A protein surface built largely of β-strands poses a mixed chemical problem. Backbone groups need hydrogen-bond partners once water is displaced, leucines and aromatic rings favor burial, and the charged side chains among them resist it. The target, a putative conserved secreted protein from an unclassified Synechococcus, presented such a surface to a 94-residue minibinder.

Target sequence: MGSSPALARPWLYLSSFSHGGTGEACLRDARIALADFGFTRDVETSRFDSQEGGHVEALLSNAPVRAKIECDPKLGVTSLAVTGLNNDLTYDKYSDLFDAEW

Starting binder: LSSTIVIEVNLNGKNPVAKVEVEDEDDDDDAEVEVLPFPYNKKGDLPVQVEAHTDNIIVVIYTKPDGTKVKVTVDDLEVKKDGEPSFDLKVKAV

Here is the predicted structure of the unmutated complex.
């Protein structure tokens, strides 16, 4: 490439919301939502040491967009963050995940 | 009562900003939206506080209806050498 990137800061869309249920149900629903919307690369699930909740993360299959969902049943909160290099795509994929059934 | 906090952060501009939306789960009206420059530490205008400590760290603090304060941190926000975006997400009670 003939020139350096002038700025390589990704776009970020973040939400945190009240969420009931168990940590395992949240992690399962997060994995399903990620898969349904094309986040199928480098899928990782981790649980907290407490075994109550954890996080799931993945990359979009064909674009530089990363999503991470943290399930915190002890707090009664689930948090969703999506980052990417293209603003419109990043927002669209964030909106897909945010609007999924949780 | 449930609250949904949606933070939209634009770090690719000359002046990074946060877009903050606050929604009540059962409310027909949209929450008020405020776009705030970074670094920002303002209390009292919305149920959320946005703090930025560096260009790649975003801290959001909000209060649940039951009075519990929740701190959400996005850290190490960057694009790695392989071209993939990366970050850490941390959520804690405050």
């Amino acid at each position: 490439m003939g020139s350096s990137p002038a700025l390589a800061r990704p776009w970020l869309y973040l939400s945190s919301f009240s969420h009931g249920g168990t940590g395992e149900a949240c992690l399962r629903d997060a994995r399903i939502a990620l898969a349904d919307f094309g986040f199928t690369r480098d899928v990782e699930t981790s649980r907290f040491d407490s075994q109550e909740g954890g996080h799931v993360e993945a990359l979009l299959s064909n674009a530089p967009v990363r999503a991470k969902i943290e399930c915190d049943p002890k707090l009664g909160v689930t948090s969703l963050a999506v980052t990417g290099l293209n603003n419109d795509l990043t927002y669209d994929k964030y909106s897909d995940l945010f609007d999924a059934e949780w | 009562l449930s609250s949904t906090i949606v933070i939209e952060v634009n770090l690719n501009g000359k002046n990074p900003v946060a877009k903050v939306e606050v929604e009540d789960e059962d409310d027909d009206d949209d929450a008020e939206v405020e776009v705030l420059p970074f670094p920002y530490n303002k209390k009292g205008d919305l149920p959320v506080q946005v703090e930025a400590h560096t260009d790649n760290i975003i801290v959001v603090i909000y209060t649940k209806p039951d009075g519990t304060k929740v701190k959400v941190t996005v850290d190490d926000l960057e694009v790695k050498k392989d071209g993939e975006p990366s970050f850490d997400l941390k959520v804690k009670a405050v």

Every structure and effect described here was predicted, and no binding measurement contributed. A script chose the swaps, always in the binder. Each candidate was built from and compared with the current lead, initially the starting design. Residues belong to the binder unless marked as the target's.

Candidate 1 was S2A+I5V+D88E+K92R. Loop residue S2 had no stable contact, and I5 in strand 1 only grazed target L14, S15 and S16. In strand 9, D88 brushed target K68 and K92 brushed target L75. The ranking hardly moved. V5 gained a backbone hydrogen bond to target S16, and S3 one to target S18, but this extra strand pairing brought no evident benefit, and the swaps were dropped.

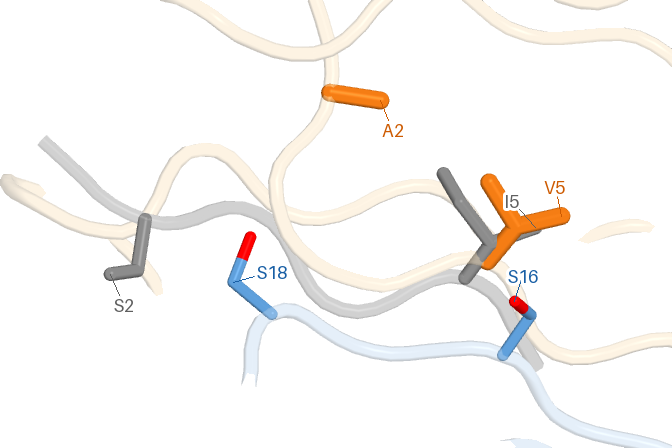
I5V and S2A with target S16 and S18; in close-ups, old side chains are gray, new ones orange and target residues blue. Each close-up shows one of several predicted models, with close polar atoms joined by dashes; the text goes by what most predictions agree on, which may be fewer bonds.

Candidate 2, I7V+E8D+N10D+L11F, altered strand 1 and the following loop. I7 had paired its backbone with target L14, while E8, N10 and L11 lay against target Y13, W11 and R9, respectively. It scored level with the current lead. All four positions lost their contacts, but the binder shifted so that V50 in strand 4 paired with target L14, and F38 and P47 met target F98. The new contacts probably compensated for the old.

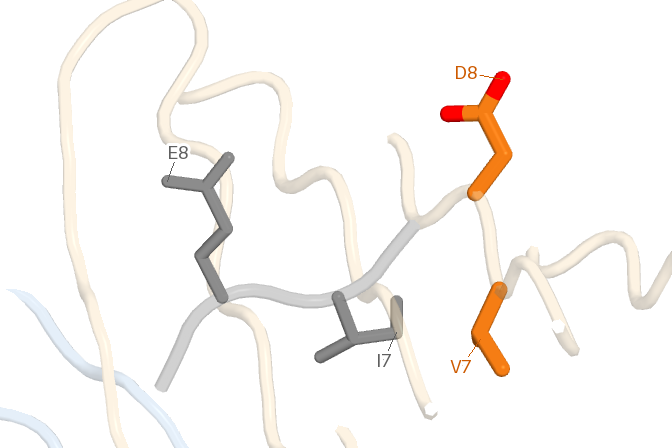
E8D and I7V, with the old binder laid onto the new pose and no target residue near enough to draw.

Candidate 3, N12S, shortened a loop residue that rested on target R9 and hydrogen-bonded to its backbone. Computed binding was essentially unchanged. Serine only skimmed that arginine, and V79 left target A8, suggesting that these contacts mattered little. The starting design remained the current lead.

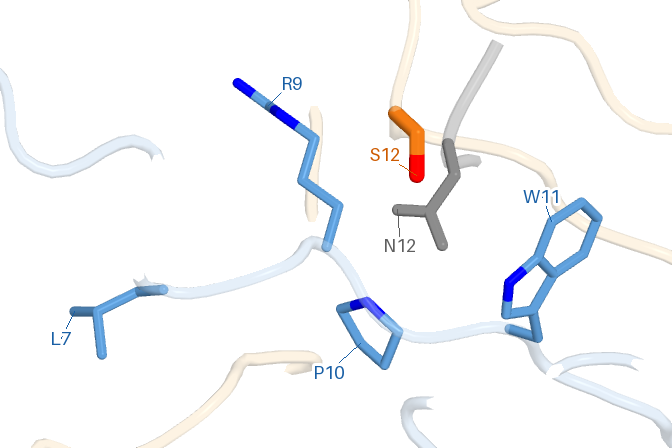
N12S with target L7, R9, P10 and W11.

Candidate 4, D55N, replaced a carboxylate with a neutral amide at a loop position that had no lasting target contact. It ranked better and became the current lead. N55 settled against target R9, and the binder shifted, with strand 4 now running along the target's strand. D28 made a backbone hydrogen bond to target R9, Y40 reached target F98 and K42 reached target E101, while Y62 lost its hydrogen bond to target S16. Simple charge attraction could not explain a gain from removing an acid near an arginine. Perhaps the amide was less costly to shield from water in this pose.

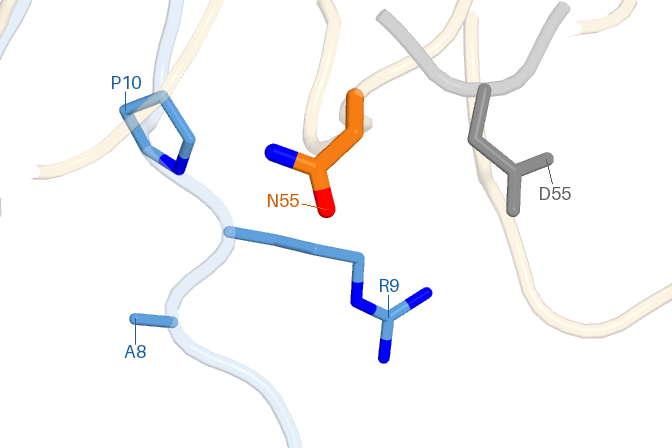
D55N with target A8, R9 and P10.

Candidate 5, P47A, removed a strand 4 proline that sat on target F98. Predicted affinity held steady, and the swap was not kept. Alanine touched both F17 and F98 of the target, and N41 replaced Y40 against target F98. The proline ring appeared dispensable.

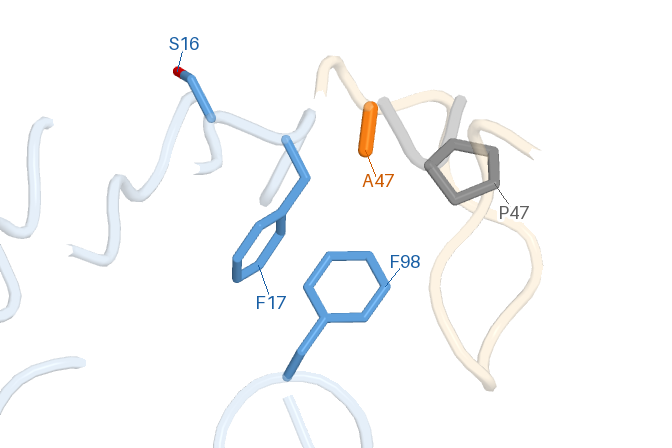
P47A with target S16, F17 and F98.

Candidate 6, L46P, changed the adjacent loop residue, which lightly touched target S16 and F17. It ranked about the same and was also set aside. Proline made no persistent contact, so the leucine had probably contributed little.

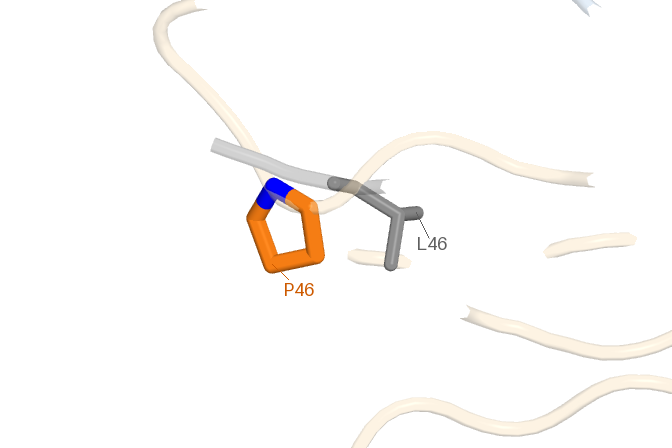
L46P, with no target residue close enough to draw.

Candidate 7 was L36W+F38V+K43F+H53M. Loop residues L36 and F38 had no stable contacts. K43 lay against target F17 and F98 and hydrogen-bonded to the backbone of target F98 and A100. H53, in strand 4, rested on target R9 and W11 and bonded to the arginine's backbone. The candidate scored below the current lead. The pose shifted, and none of the new side chains engaged the target. Losing the K43 and H53 contacts was a plausible cause, though the swaps could not be separated.

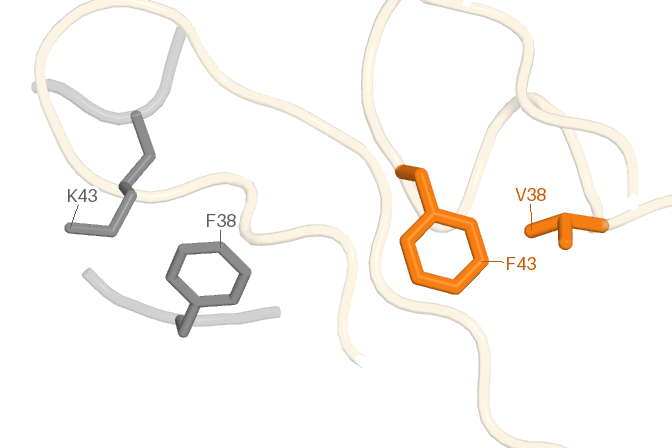
K43F and F38V, with the old binder laid onto the new pose and no target residue within drawing range.

Candidate 8, V50M, changed the strand 4 residue whose backbone paired with target L14. Computed binding went down. Methionine kept the pairing and added side-chain contact with that leucine, and L36 reached target Y13, but the contacts of D28, Y40 and K42 disappeared. Valine is β-branched and favors strands, so the longer, more flexible methionine may have supported this segment less well.

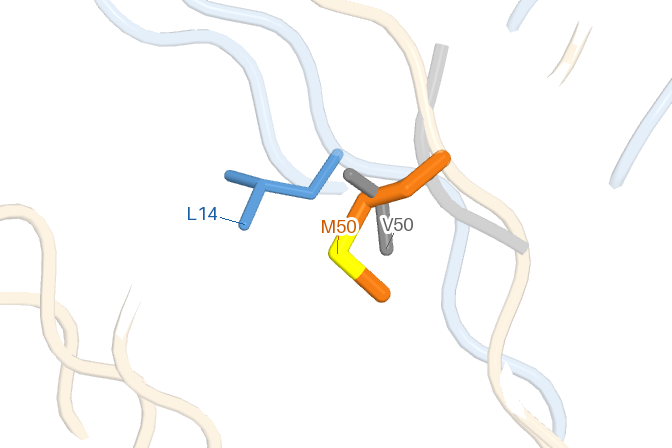
V50M with target L14.

Candidate 9, K43V+V50Y+V79L+A93P, involved both the lysine on target F17 and F98 and the valine paired with target L14. In addition, V79 in strand 7 had covered target A8, P10 and L85, and A93 in strand 9 had grazed target L75. Predicted affinity fell sharply. In a shifted pose, V43 and Y50 had no steady contacts, L79 no longer reached target P10, and P93 leaned on target L75. Disturbing the loop and the paired strand together may have accounted for the size of the drop.

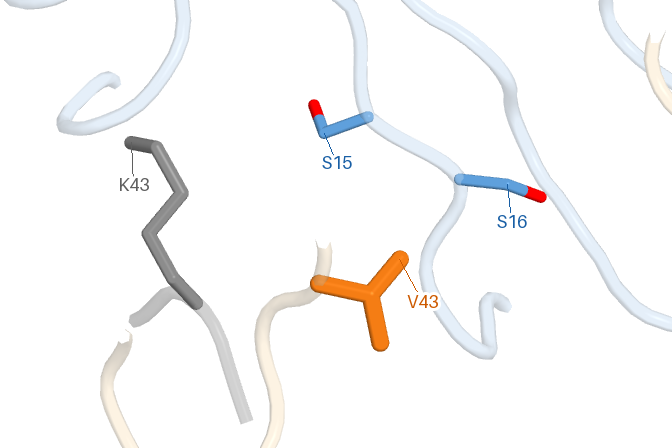
K43V with target S15 and S16, the old binder laid onto the new pose.

Candidate 10 was K43V+T54M+P85E+L89R. Besides K43 at the target's phenylalanines, it changed loop residue T54, whose backbone paired with target P10. P85 in strand 8 had nestled among target P64, V65, T83 and G84, with a backbone hydrogen bond to target R66, and L89 in strand 9 had lain on target K68. It ranked far worse. No reliable pose emerged, so new contacts could not be read. Burying a glutamate or placing arginine beside a lysine could have added to the cost of losing K43.

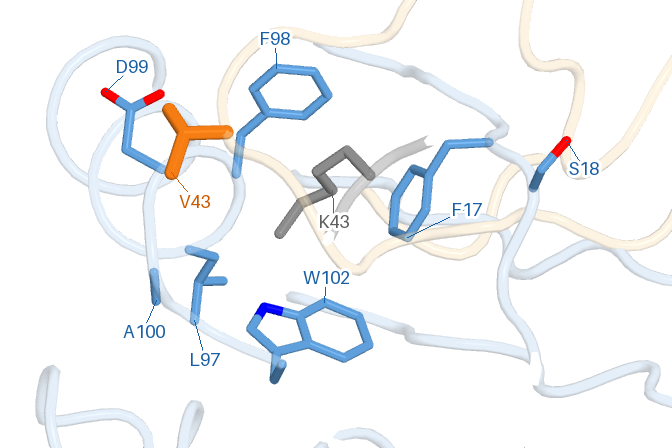
K43V, with the variant laid onto the earlier design's pose, near target F17, F98, A100 and W102.

Candidate 11 combined F38L+K43Y+E84Q+D88A. F38 had no regular partner, K43 bonded to the backbone of target F98 and A100, and D88 skimmed target K68. E84, in strand 8, formed a salt bridge with target R41 and touched target L59. This combination ranked lower. Y43 lay against target F17 and W102 without the lysine's hydrogen bonds, Q84 touched target L59 and P64 without the salt bridge, and L38 reached target Y91. The added packing apparently failed to make up for the lost polar contacts.

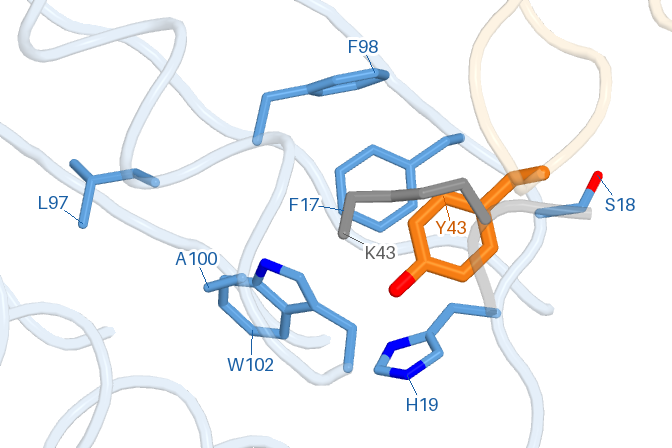
K43Y with target F17, H19, F98, A100 and W102.

Candidate 12, E84L, replaced only the glutamate that bridged to target R41 and touched target L59. There was no appreciable change in computed binding, and the current lead stood. Leucine rested on target P64 instead. The salt bridge therefore seemed replaceable, making E84Q a less likely cause of the previous decline.

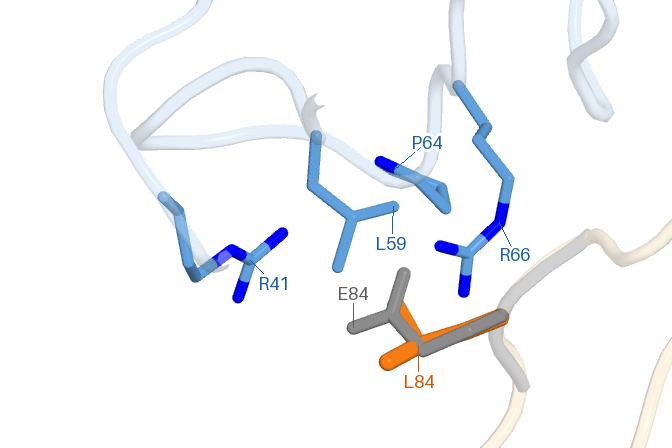
E84L with target R41, L59, P64 and R66.

Candidate 13, K43I, changed just the lysine that lay on target F17 and F98 and bonded to the nearby backbone. Predicted affinity fell. Isoleucine held no contact, and the pose shifted, returning T4 and V6 of strand 1 to the target's aromatic residues. Lysine offers a long nonpolar stem with a hydrogen-bonding tip. A need for that combination would fit the lower ranking of every candidate carrying phenylalanine, valine, tyrosine or isoleucine here, although only isoleucine was tried alone.

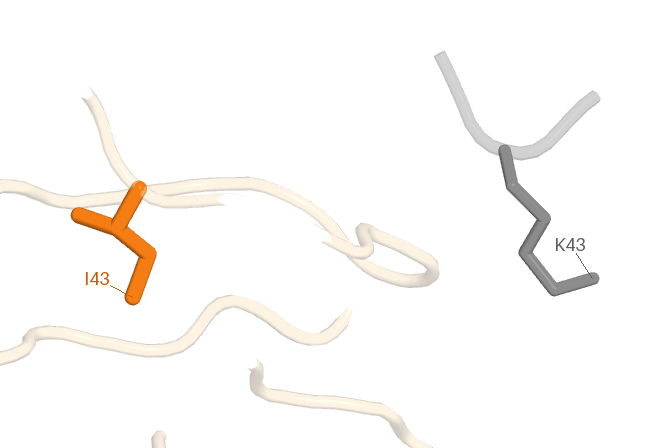
K43I, with the old binder laid onto the new pose and no target residue near enough to show.

Candidate 14 was Y40R+K43F+V50P+F87V. Y40 and K43 had both rested on target F98, and V50 had paired with target L14. Loop residue F87 had spanned target R66, K68, A81 and T83. The candidate scored far below the current lead. R40 merely brushed target F98, F43 kept only target F17, V87 kept only target T83, and P50 lost the pairing, as might be expected of a residue without a backbone NH. These losses probably accumulated, outweighing a new salt bridge from D88 to target K68.

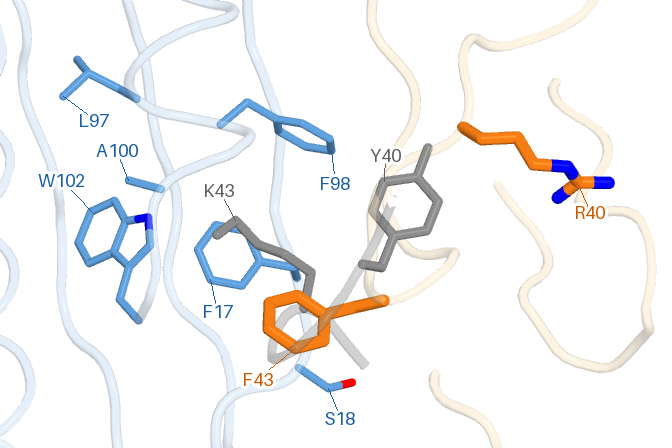
K43F and Y40R with target F17, F98, A100 and W102.

Candidate 15, L46P+P47A+V48I+H53Q, altered strand 4 and the loop entering it. L46 had grazed target S16 and F17, and V48 target L14 and S15. P47 had sat on target F98, and H53 on target R9 and W11. Computed binding went up, and all four swaps joined D55N in the current lead. P46 paired its backbone with target S18, and A47 touched target F17 and F98. I48 lay against target S15 and S16 and bonded to both through its backbone, while Q53 preserved the histidine's contacts. Elsewhere, L36 met target Y13, N41 target F98, and K42 target D99. Longer strand pairing was the likely benefit. L46P and P47A had each been neutral alone, so the gain may have come from V48I, H53Q or the combination.

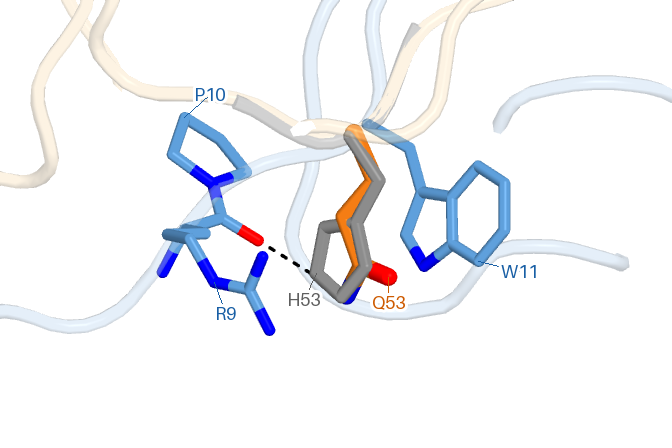
H53Q with target R9, P10 and W11.

Candidate 16, L36K, put a charge on the loop position now resting against target Y13. It ranked worse than the current lead. Lysine made no stable contact, and D45 came away from target S18. In this pose, the target's tyrosine ring probably favored a nonpolar neighbor.

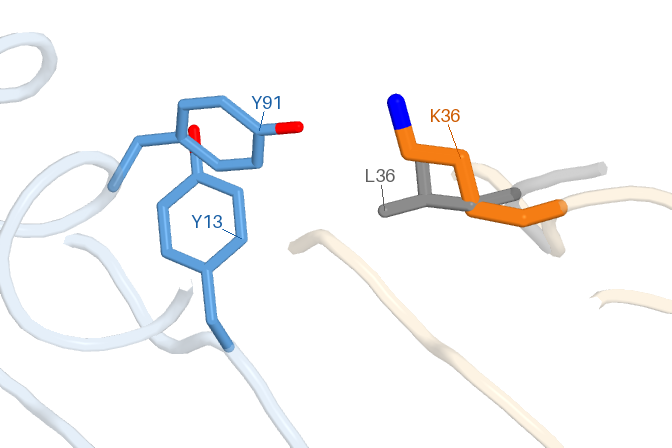
L36K with target Y13 and Y91.

The best design overall was candidate 15, carrying L46P+P47A+V48I+H53Q+D55N. It ranked far better than the starting design, and its interface was predicted with confidence.

Final binder: LSSTIVIEVNLNGKNPVAKVEVEDEDDDDDAEVEVLPFPYNKKGDPAIQVEAQTNNIIVVIYTKPDGTKVKVTVDDLEVKKDGEPSFDLKVKAV

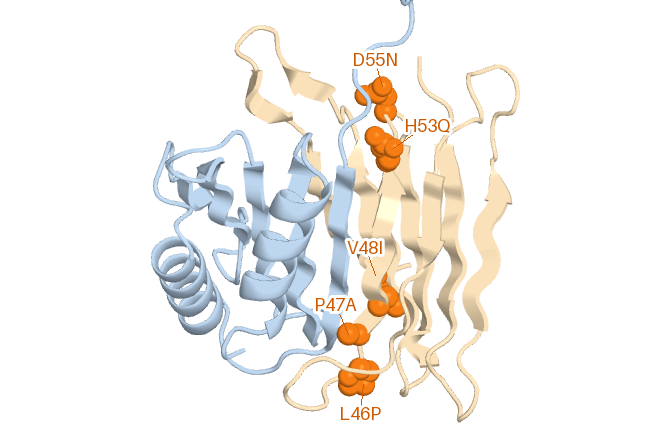
The whole final complex, with the target pale blue, the binder pale orange and side chains that differ from the start as orange spheres.

The predictions favored a binder that paired its backbone along the target from P10 to S18, using P46, I48, V50, A52 and T54. β-branched side chains suited positions 48 and 50, and a neutral amide was preferred to an acid at 55. Around this strand, A47 and Q49 met the target's aromatic patch of F17, Y94 and F98, while E51 and Q53 covered target R9, W11 and Y13. The flanking loop did best with a leucine at 36 and a lysine at 43, which in the final model lay on target W102 and hydrogen-bonded to its backbone.

A largely nonpolar surface completed the modelled interface. I58, V72, V74, L77 and V79 covered target P10, L12, L14 and L85, and P85, F87 and L89 lay across the region around target R66, K68 and T83, although none of these binder positions was varied alone. The salt bridge at 84 appeared optional. The predictions argued against hydrophobic or aromatic replacements for K43, a lysine at 36, and a longer side chain at 50, and probably also against proline there, where the backbone had to pair with the target.